A surface rich in methionine poses an awkward problem in recognition. Its thioether side chains are greasy and flexible, so they can mould themselves to many partners but offer few directional bonds to fix any one in place. Such a surface, with polar and charged residues scattered through it, was the site on the copper chaperone PCu(A)C from Deinococcus maricopensis for which a nanobody of 121 residues was edited. Nothing here was measured: every structure and every effect on binding was computed.

The target sequence, possibly a single domain of the protein: MLAGAAAPAAPVLVSGAFVQATAPGVPDASVYLTLRNKGARALVLTGGSTAAARSVVPMQQMNMSGMTMMHDMTSVTVPAGATVVFRPGGDHLMLKGVRAPLKAGASVNVTLHFKGYAPLKVTLPVKRL

The starting nanobody: QVQLVESGGGLVQAGGSLRLSCTASGYTGSFSIMAWYRQAPGKERELVAAIASRGYTNYADSVKGRFTISRDNTKNTVSLQMDSLKPEDTAVYYCNAARFPGWRGRPTQFWGQGTQVTVSS

Predicted structure:
């Protein structure tokens, strides 16, 4: 048996990934991306980490009688073979407490955490929407 | 059993203020979203204001700038400060709390019995 054996790579394709440039005085930035689960088992995204912010958390957005609301989630499940899209105006990841303003044209490195898998590094271009 | 109890309703003249309060009992966890709805005679119930456990808020256009929602997660209490009241604000106000068990899970909602707010001209 291998003590300290590395966790396997998550069987996920990440595409369309970017982070929104920060607005003046706003300490949070939205991350949008597409996750395609190429594996035979569900993937559980628990969040992420980045040097650019205090935390990276999944956010659920919902419509309550015509009113947009959002709240933090502890995780997002991507069923086997499924695709989950985090898009502007919908569910997304959030960089909470950015340490410096994010300007269009820059990049941010984020590590995504899938339960039971090795951390997945993603480079996010910063874009203005 | 989860039970939501509203208080703070009453009769007030236009331009006045009221503060509604609602406490959930029989539940030790935190609700994902707490909200106030209202229903005037002959009208459908409408969402007035909502607040997420992490403090994100939203308001109906008709009350923006006049009403402020707040919550105390340790007491499972949500409050609605209503200022600059108008006769059009007259309604039964209902407390609502929602629990989301996980991503894409079925939400569970709980409702209070309502408290009457009457704004006279």
């Amino acid at each position: 048996m291998l003590a300290g054996a590395a966790a396997p790579a998550a069987p996920v394709l990440v595409s369309g990934a970017f982070v929104q440039a920060t607005a003046p005085g706003v300490p949070d930035a939205s991350v949008y991306l597409t996750l395609r689960n190429k594996g035979a088992r569900a993937l559980v995204l628990t969040g992420g980490s980045t040097a650019a912010a205090r935390s990276v958390v999944p956010m659920q957005q919902m419509n309550m009688s015509g009113m947009t609301m959002m709240h933090d989630m502890t995780s997002v499940t991507v069923p086997a073979g499924a695709t989950v899209v985090f898009r502007p105006g919908g569910d997304h990841l959030m960089l909470k407490g950015v340490r410096a303003p994010l300007k269009a044209g820059a990049s941010v490195n984020v590590t995504l955490h899938f339960k039971g898998y090795a951390p997945l590094k993603v480079t996010l271009p910063v874009k203005r929407l | 059993q989860v039970q939501l109890v509203e208080s703070g309703g009453g009769l007030v003249q236009a331009g006045g203020s009221l503060r509604l309060s609602c406490t959930a009992s029989g539940y030790t966890g935190s609700f994902s979203i707490m909200a106030w709805y209202r229903q005037a005679p002959g009208k459908e119930r409408e969402l007035v204001a909502a607040i997420a456990s992490r403090g994100y808020t939203n308001y109906a256009d008709s009350v923006k700038g006049r009403f402020t929602i707040s919550r105390d997660n340790t007491k499972n209490t949500v409050s609605l400060q209503m200022d600059s009241l108008k006769p059009e604000d007259t309604a039964v106000y209902y407390c609502n709390a929602a629990r989301f068990p996980g991503w894409r899970g079925r939400p569970t909602q709980f409702w209070g019995q309502g408290t009457q707010v009457t704004v006279s001209s």

Residues are numbered sequentially along each chain, without an antibody numbering scheme. In the starting model, the binder's CDR1, CDR2 and framework residue Leu47 lay along the target's stretch from Met62 to Asp72, while Trp103 of CDR3 reached the target's Met73, Val76 and Asp91. Each mutant was compared with the parent sequence, meaning the best design up to that point.

A52L was worth a look, because it was predicted to impair binding. Ala52, in CDR2, had only grazed the target's Met69, Met70 and His71, and with leucine there the binder had no reliable placement. The light contact may have marked a gap too narrow for a larger side chain.

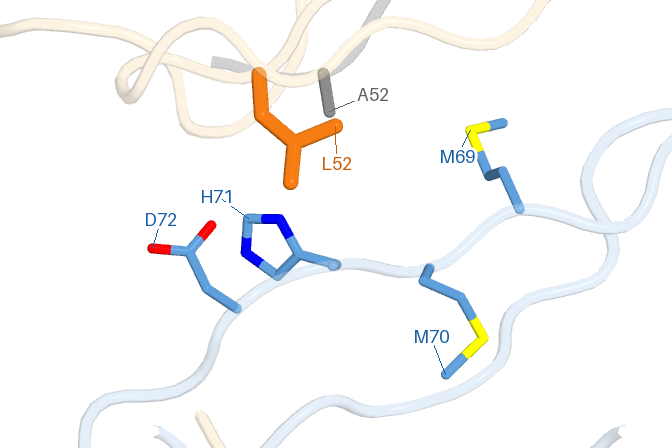
A52L near the target's Met69, Met70, His71 and Asp72, with the old side chain gray, the new one orange and target residues blue. Throughout, dashed lines are the polar contacts of just the one model drawn; only those that persist from model to model count as bonds in the text.

Consider S32N+A50L+F100L. It hurt predicted binding. In CDR1, Asn32 only brushed the target's His71, against which serine had rested. In CDR2, Leu50 met the target's Met67 instead of Met69, while Leu100 in CDR3 kept phenylalanine's partners, Met62 and His71. The binder's Ile33 lost Met64, although its Trp103 and Arg104 gained contacts with Gln60, and Arg104 paired with Asp91. No single edit could be blamed.

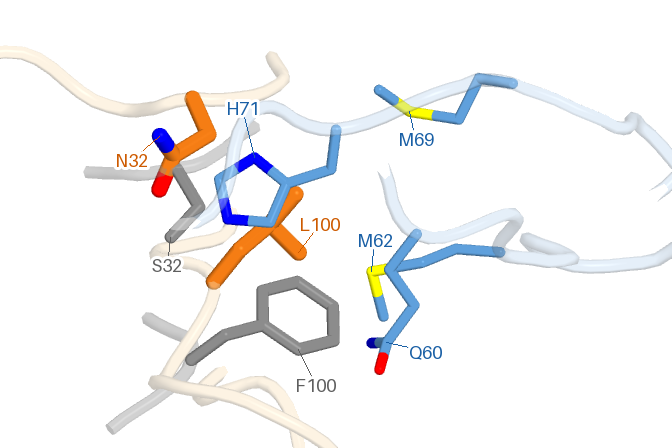
F100L and S32N beside the target's Gln60, Met62, Met69 and His71.

The G105S mutant seemed, by computation, to bind more strongly than the parent sequence. Neither residue at this CDR3 position touched the target steadily. Elsewhere, the binder's Ala50 gained the target's Met64, Phe100 gained Met73, and Trp103 gained Met59 while losing Val84. Serine allows fewer backbone conformations than glycine, so it may have helped by settling the loop. G105S was carried forward.

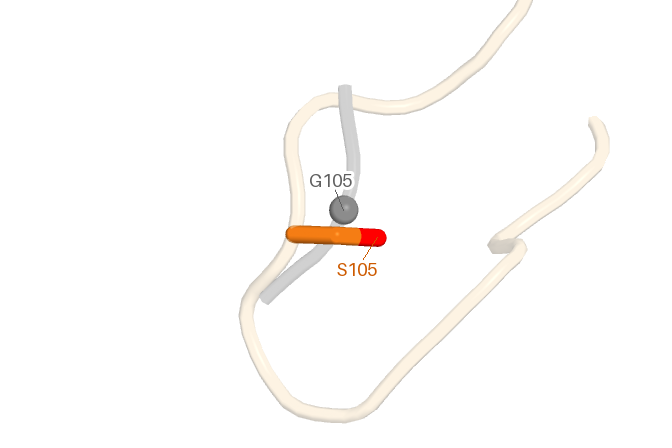
G105S, with no target residue close enough to be drawn.

After A50I+F100Y+R104Y, the binder showed a large loss in predicted affinity. In the parent sequence, Ala50 had lain against the target's Met64 and Met69, and Phe100 against Met62, His71 and Met73. Arg104, in CDR3, had formed a salt bridge with the target's Asp91 and hydrogen bonds with Gln60 and the backbone of Gln61. The mutant could not be placed with confidence, leaving the effects of added bulk, new hydroxyls and lost charge unresolved.

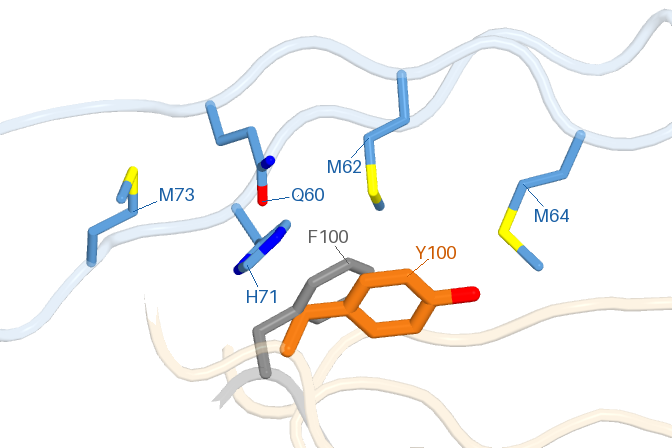
F100Y among the target's Gln60, Met62, Met64, His71 and Met73.

In the N58K mutant, the binder's modelled hold on the target was much weaker. Asn58, in CDR2, had touched the target's Met67 and hydrogen-bonded to the backbone of Thr68. Lysine kept the contact but lost the bond, and the binder's Arg104 also lost its bond to the Gln61 backbone. A short amide probably suited this fixed backbone partner better than a long, mobile amine.

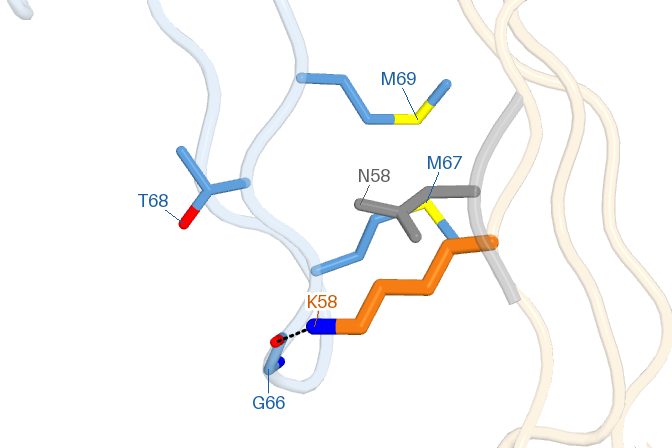
N58K beside the target's Gly66, Met67, Thr68 and Met69.

When the binder took on A35I, its predicted engagement with the target was impaired. Isoleucine at this CDR1 position reached the target's Met64 no better than alanine, while the binder's Ile33 and Ala50 both lost contact with that methionine. The extra bulk may have disturbed its seating.

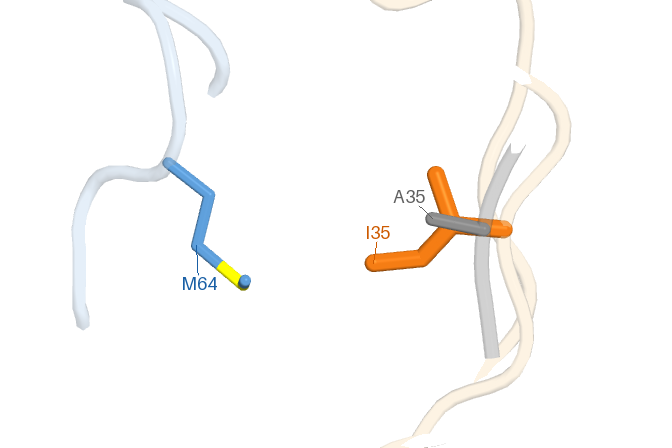
A35I near the target's Met64.

A50S merited attention, because it severely impaired computed binding. The alanine methyl had nestled against the target's Met64 and Met69, and the serine mutant yielded no dependable pose. Serine is scarcely larger, so the likelier cost was a hydroxyl among nonpolar side chains, with little to replace its bonds to water.

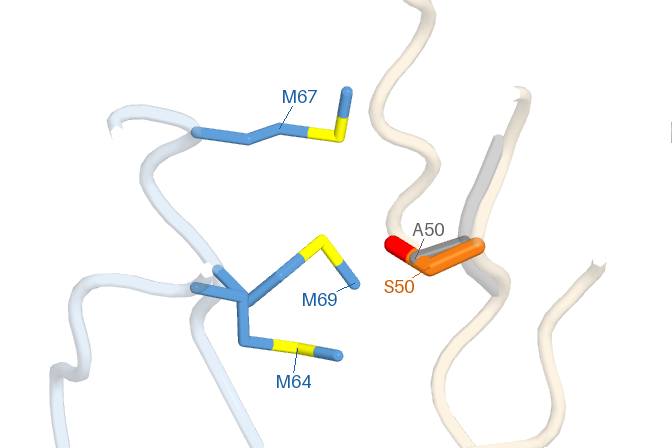
A50S, with the mutant laid onto the earlier design's pose, beside the target's Met64, Met67 and Met69.

Consider I33P. It hurt predicted binding badly. Ile33, in CDR1, had spanned the target's Met62, Met64, Met69 and His71, but proline reached only Met62 and Met64. The binder's Tyr56 also lost Met69, and a new hydrogen bond from its Ser53 to the target's Asp72 did not compensate. Proline's compact ring apparently covered too little of the patch, and may also have strained the backbone.

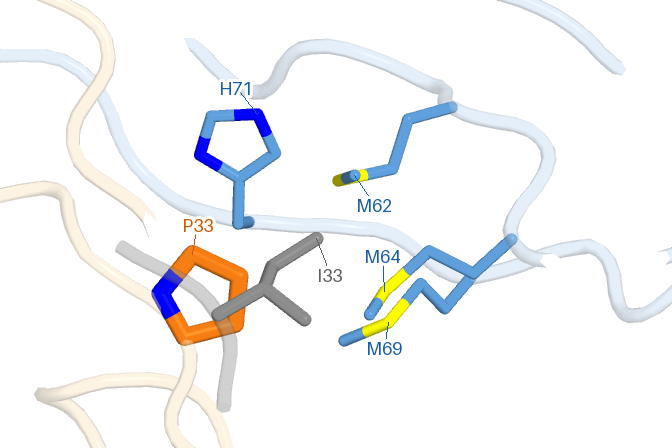
I33P against the target's Met62, Met64, Met69 and His71.

In the model, the W103Y mutant appeared to bind less strongly than the parent sequence. The indole had lain among the target's Met59, Gln60, Met73, Val76, Thr77, Phe86 and Asp91. Tyrosine retained Met73, Val76 and Asp91, and hydrogen-bonded to the last, but gave up the rest, while the binder's Phe100 lost Met73. Broad ring coverage seemed to be worth more here than an added polar bond.

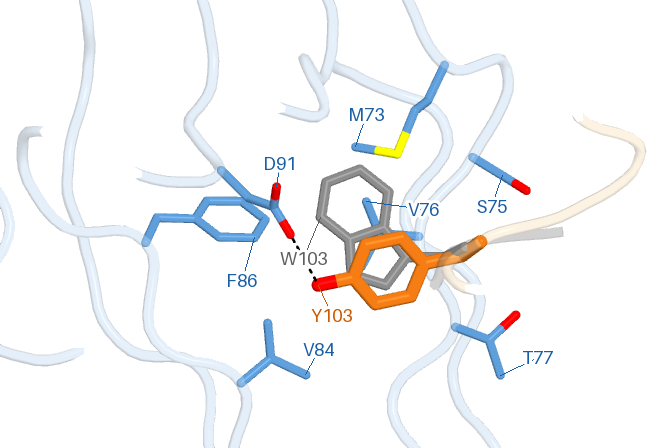
W103Y among the target's Met73, Val76, Thr77, Phe86 and Asp91.

After G102S, predicted affinity stayed about level with that of the parent sequence. Glycine and serine alike only skimmed the target's Met73 from this CDR3 position, so the hydroxyl seemed to add little. Gly102 was retained.

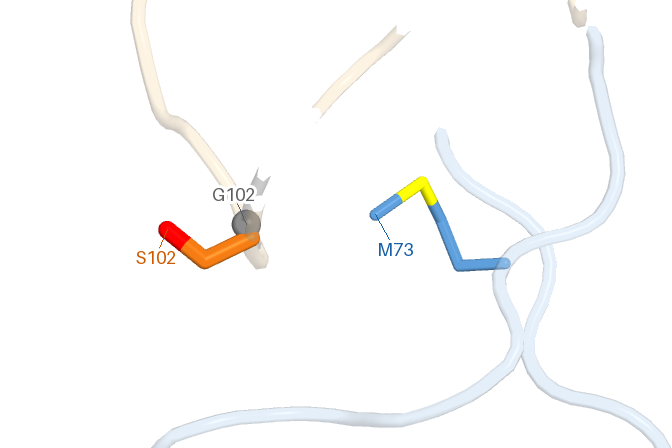
G102S near the target's Met73.

In the R104T mutant, the computed hold on the target was far weaker. Threonine made no lasting contact, forfeiting the salt bridge to the target's Asp91 and the hydrogen bonds to Gln60 and Gln61. The binder's Ala50 and Phe100 also lost Met64 and Met73, respectively. A short, neutral side chain presumably could not tether the loop as arginine had.

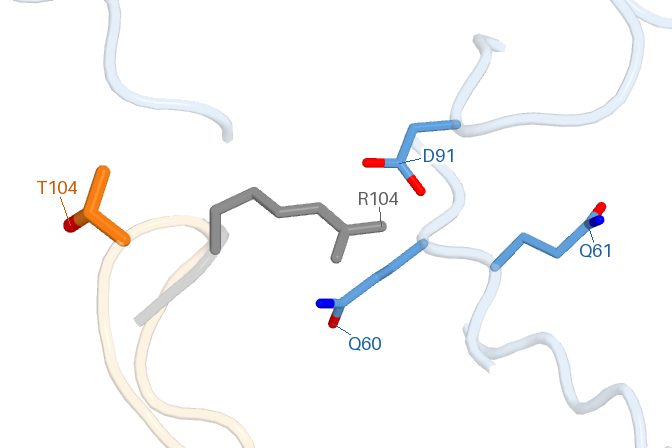
R104T beside the target's Gln60, Gln61 and Asp91.

With A50T, the binder's expected engagement was greatly impaired. Threonine kept the target's Met69 but lost Met64. Nearby, the binder's Leu47 lost Ser65, Tyr56 traded Met69 for Met59, and Asn58 lost its bond to the Thr68 backbone. Every mutant that replaced Ala50 had fared worse, suggesting a spot that needed to be both small and nonpolar, though leucine and isoleucine were tried only alongside other edits.

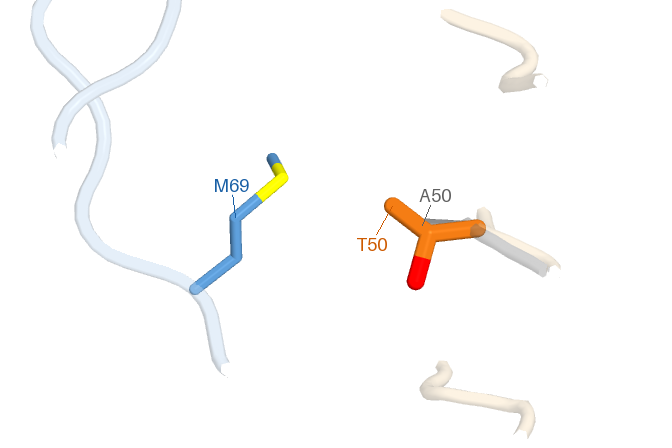
A50T near the target's Met69, with the old binder laid onto the new pose.

R104M was worth examining, because it sharply reduced predicted binding. Methionine offered much of arginine's length without its charge, yet like threonine it found no steady partner. Packing around the target's Met64, Met69 and Met73 thinned, and a new hydrogen bond from the binder's Trp103 to Asp91 did not make up the loss. The position therefore seemed to depend on the charged, hydrogen-bonding guanidinium group.

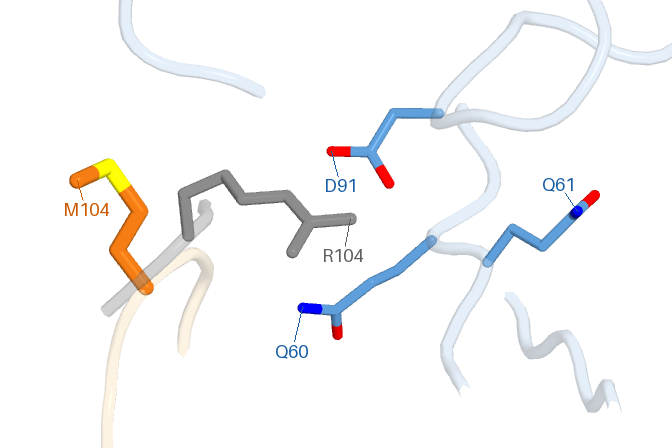
R104M beside the target's Gln60, Gln61 and Asp91.

Consider A98L. It helped predicted binding. Alanine at this CDR3 position had made no persistent contact, whereas leucine reached the target's Met62 and Met64. It probably filled an open space and buried nonpolar surface against these pliable side chains. A98L joined G105S in the parent sequence.

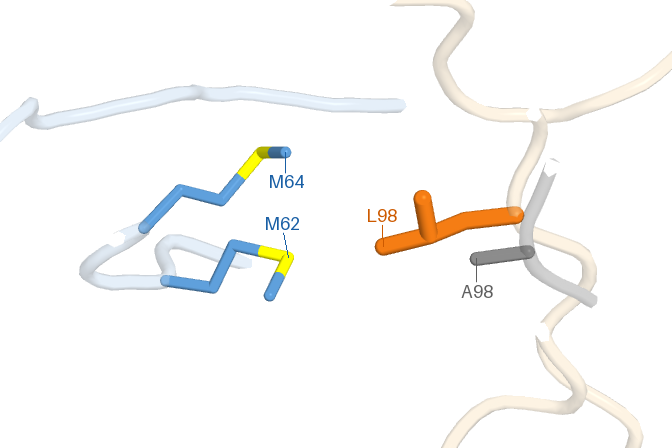
A98L against the target's Met62 and Met64.

The S32N+R54D+T108D mutant seemed, in the calculation, to bind more strongly than the parent sequence. Asn32 kept serine's contact with the target's His71 and added a hydrogen bond to the backbone of Asp72. In CDR2, Arg54 had paired with Asp72 but sat close to the like charge of the target's Lys96. Asp54 formed a salt bridge with that lysine instead, and the binder's Ser53 picked up a hydrogen bond to Asp72. Position 108, in CDR3, made no stable contact before or after.

Turning a repulsion into an attraction was a plausible source of the gain, but no edit was isolated, and S32N had also appeared in an earlier, poorer mutant. All three were carried forward.

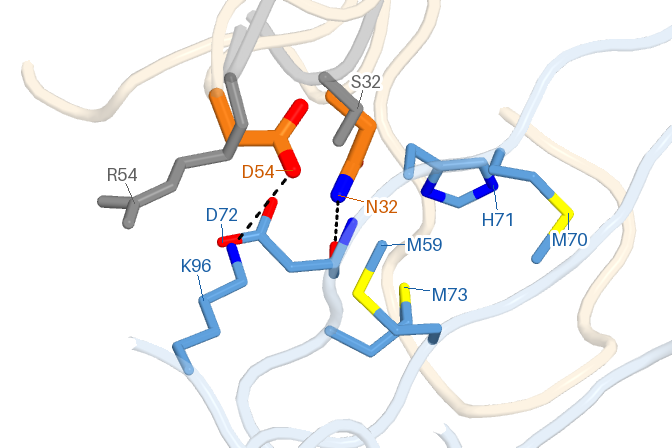
R54D and S32N near the target's His71, Asp72 and Lys96.

After S53G, the binder's modelled affinity roughly matched that of the parent sequence. Glycine gave up the CDR2 serine's hydrogen bond to the target's Asp72, which suggested that the bond contributed little, perhaps because water could replace it. Ser53 stayed.

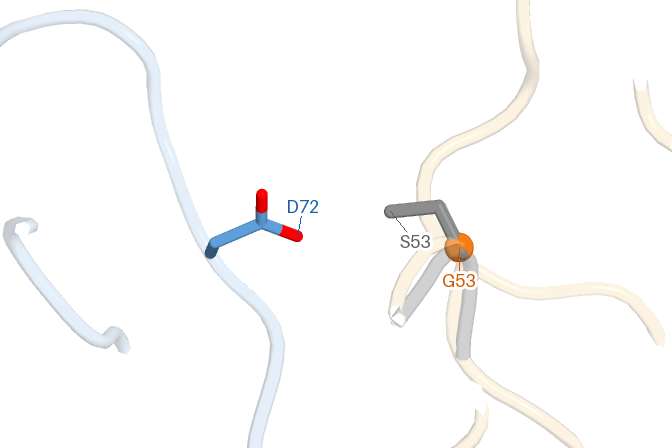
S53G near the target's Asp72.

In the L98V mutant, the predicted hold on the target was essentially unchanged. The shorter valine still met the target's Met62 but no longer Met64, and the binder's Leu47 lost Ser65. Reaching Met62 may have been enough at this position. Leu98 was retained.

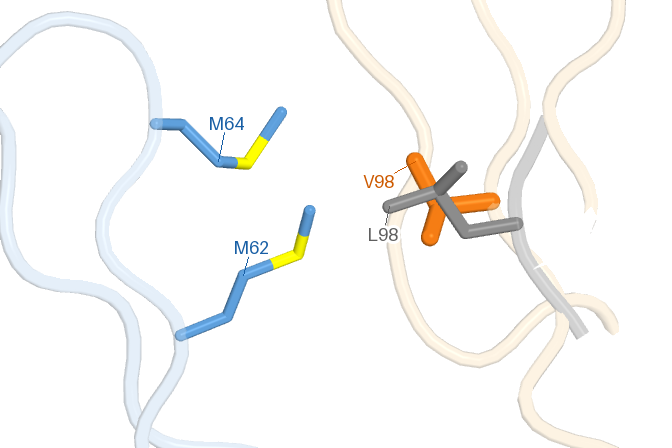
L98V beside the target's Met62 and Met64.

The best design overall thus carried S32N+R54D+A98L+G105S+T108D. It was predicted to bind far better than the starting nanobody, and its interface was modelled with confidence.

Its sequence: QVQLVESGGGLVQAGGSLRLSCTASGYTGSFNIMAWYRQAPGKERELVAAIASDGYTNYADSVKGRFTISRDNTKNTVSLQMDSLKPEDTAVYYCNALRFPGWRSRPDQFWGQGTQVTVSS

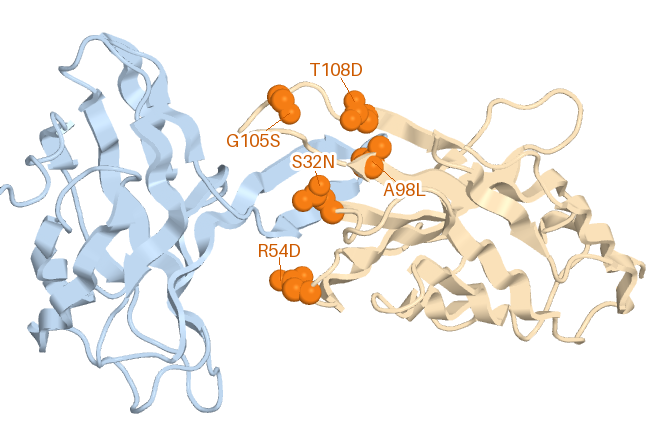
The final complex, with the target pale blue, the binder pale orange and side chains that differ from the start shown as orange spheres.

The predictions favored a closely fitted nonpolar face against the target's Met62, Met64 and Met69. On the binder, this meant isoleucine at 33, leucine or valine at 98, and alanine at 35, 50 and 52. Phe100 also packed there, though it was never edited alone. Tryptophan at 103 supplied the broad ring for the surface around the target's Met73, Val76 and Phe86, and serine at 105 seemed to support CDR3 indirectly.

Around that face, the models favored Arg104 for the target's Asp91, Gln60 and Gln61, and Asn58 for the backbone of Thr68. The binder's Asp54 opposite Lys96 and Asn32 beside Asp72 were supported only as a group with Asp108, while positions 53 and 102 tolerated the small exchanges tried. The predictions argued against bulk at 35 or 52, a hydroxyl or bulk at 50, proline at 33, lysine at 58, a smaller ring at 103 and a neutral side chain at 104.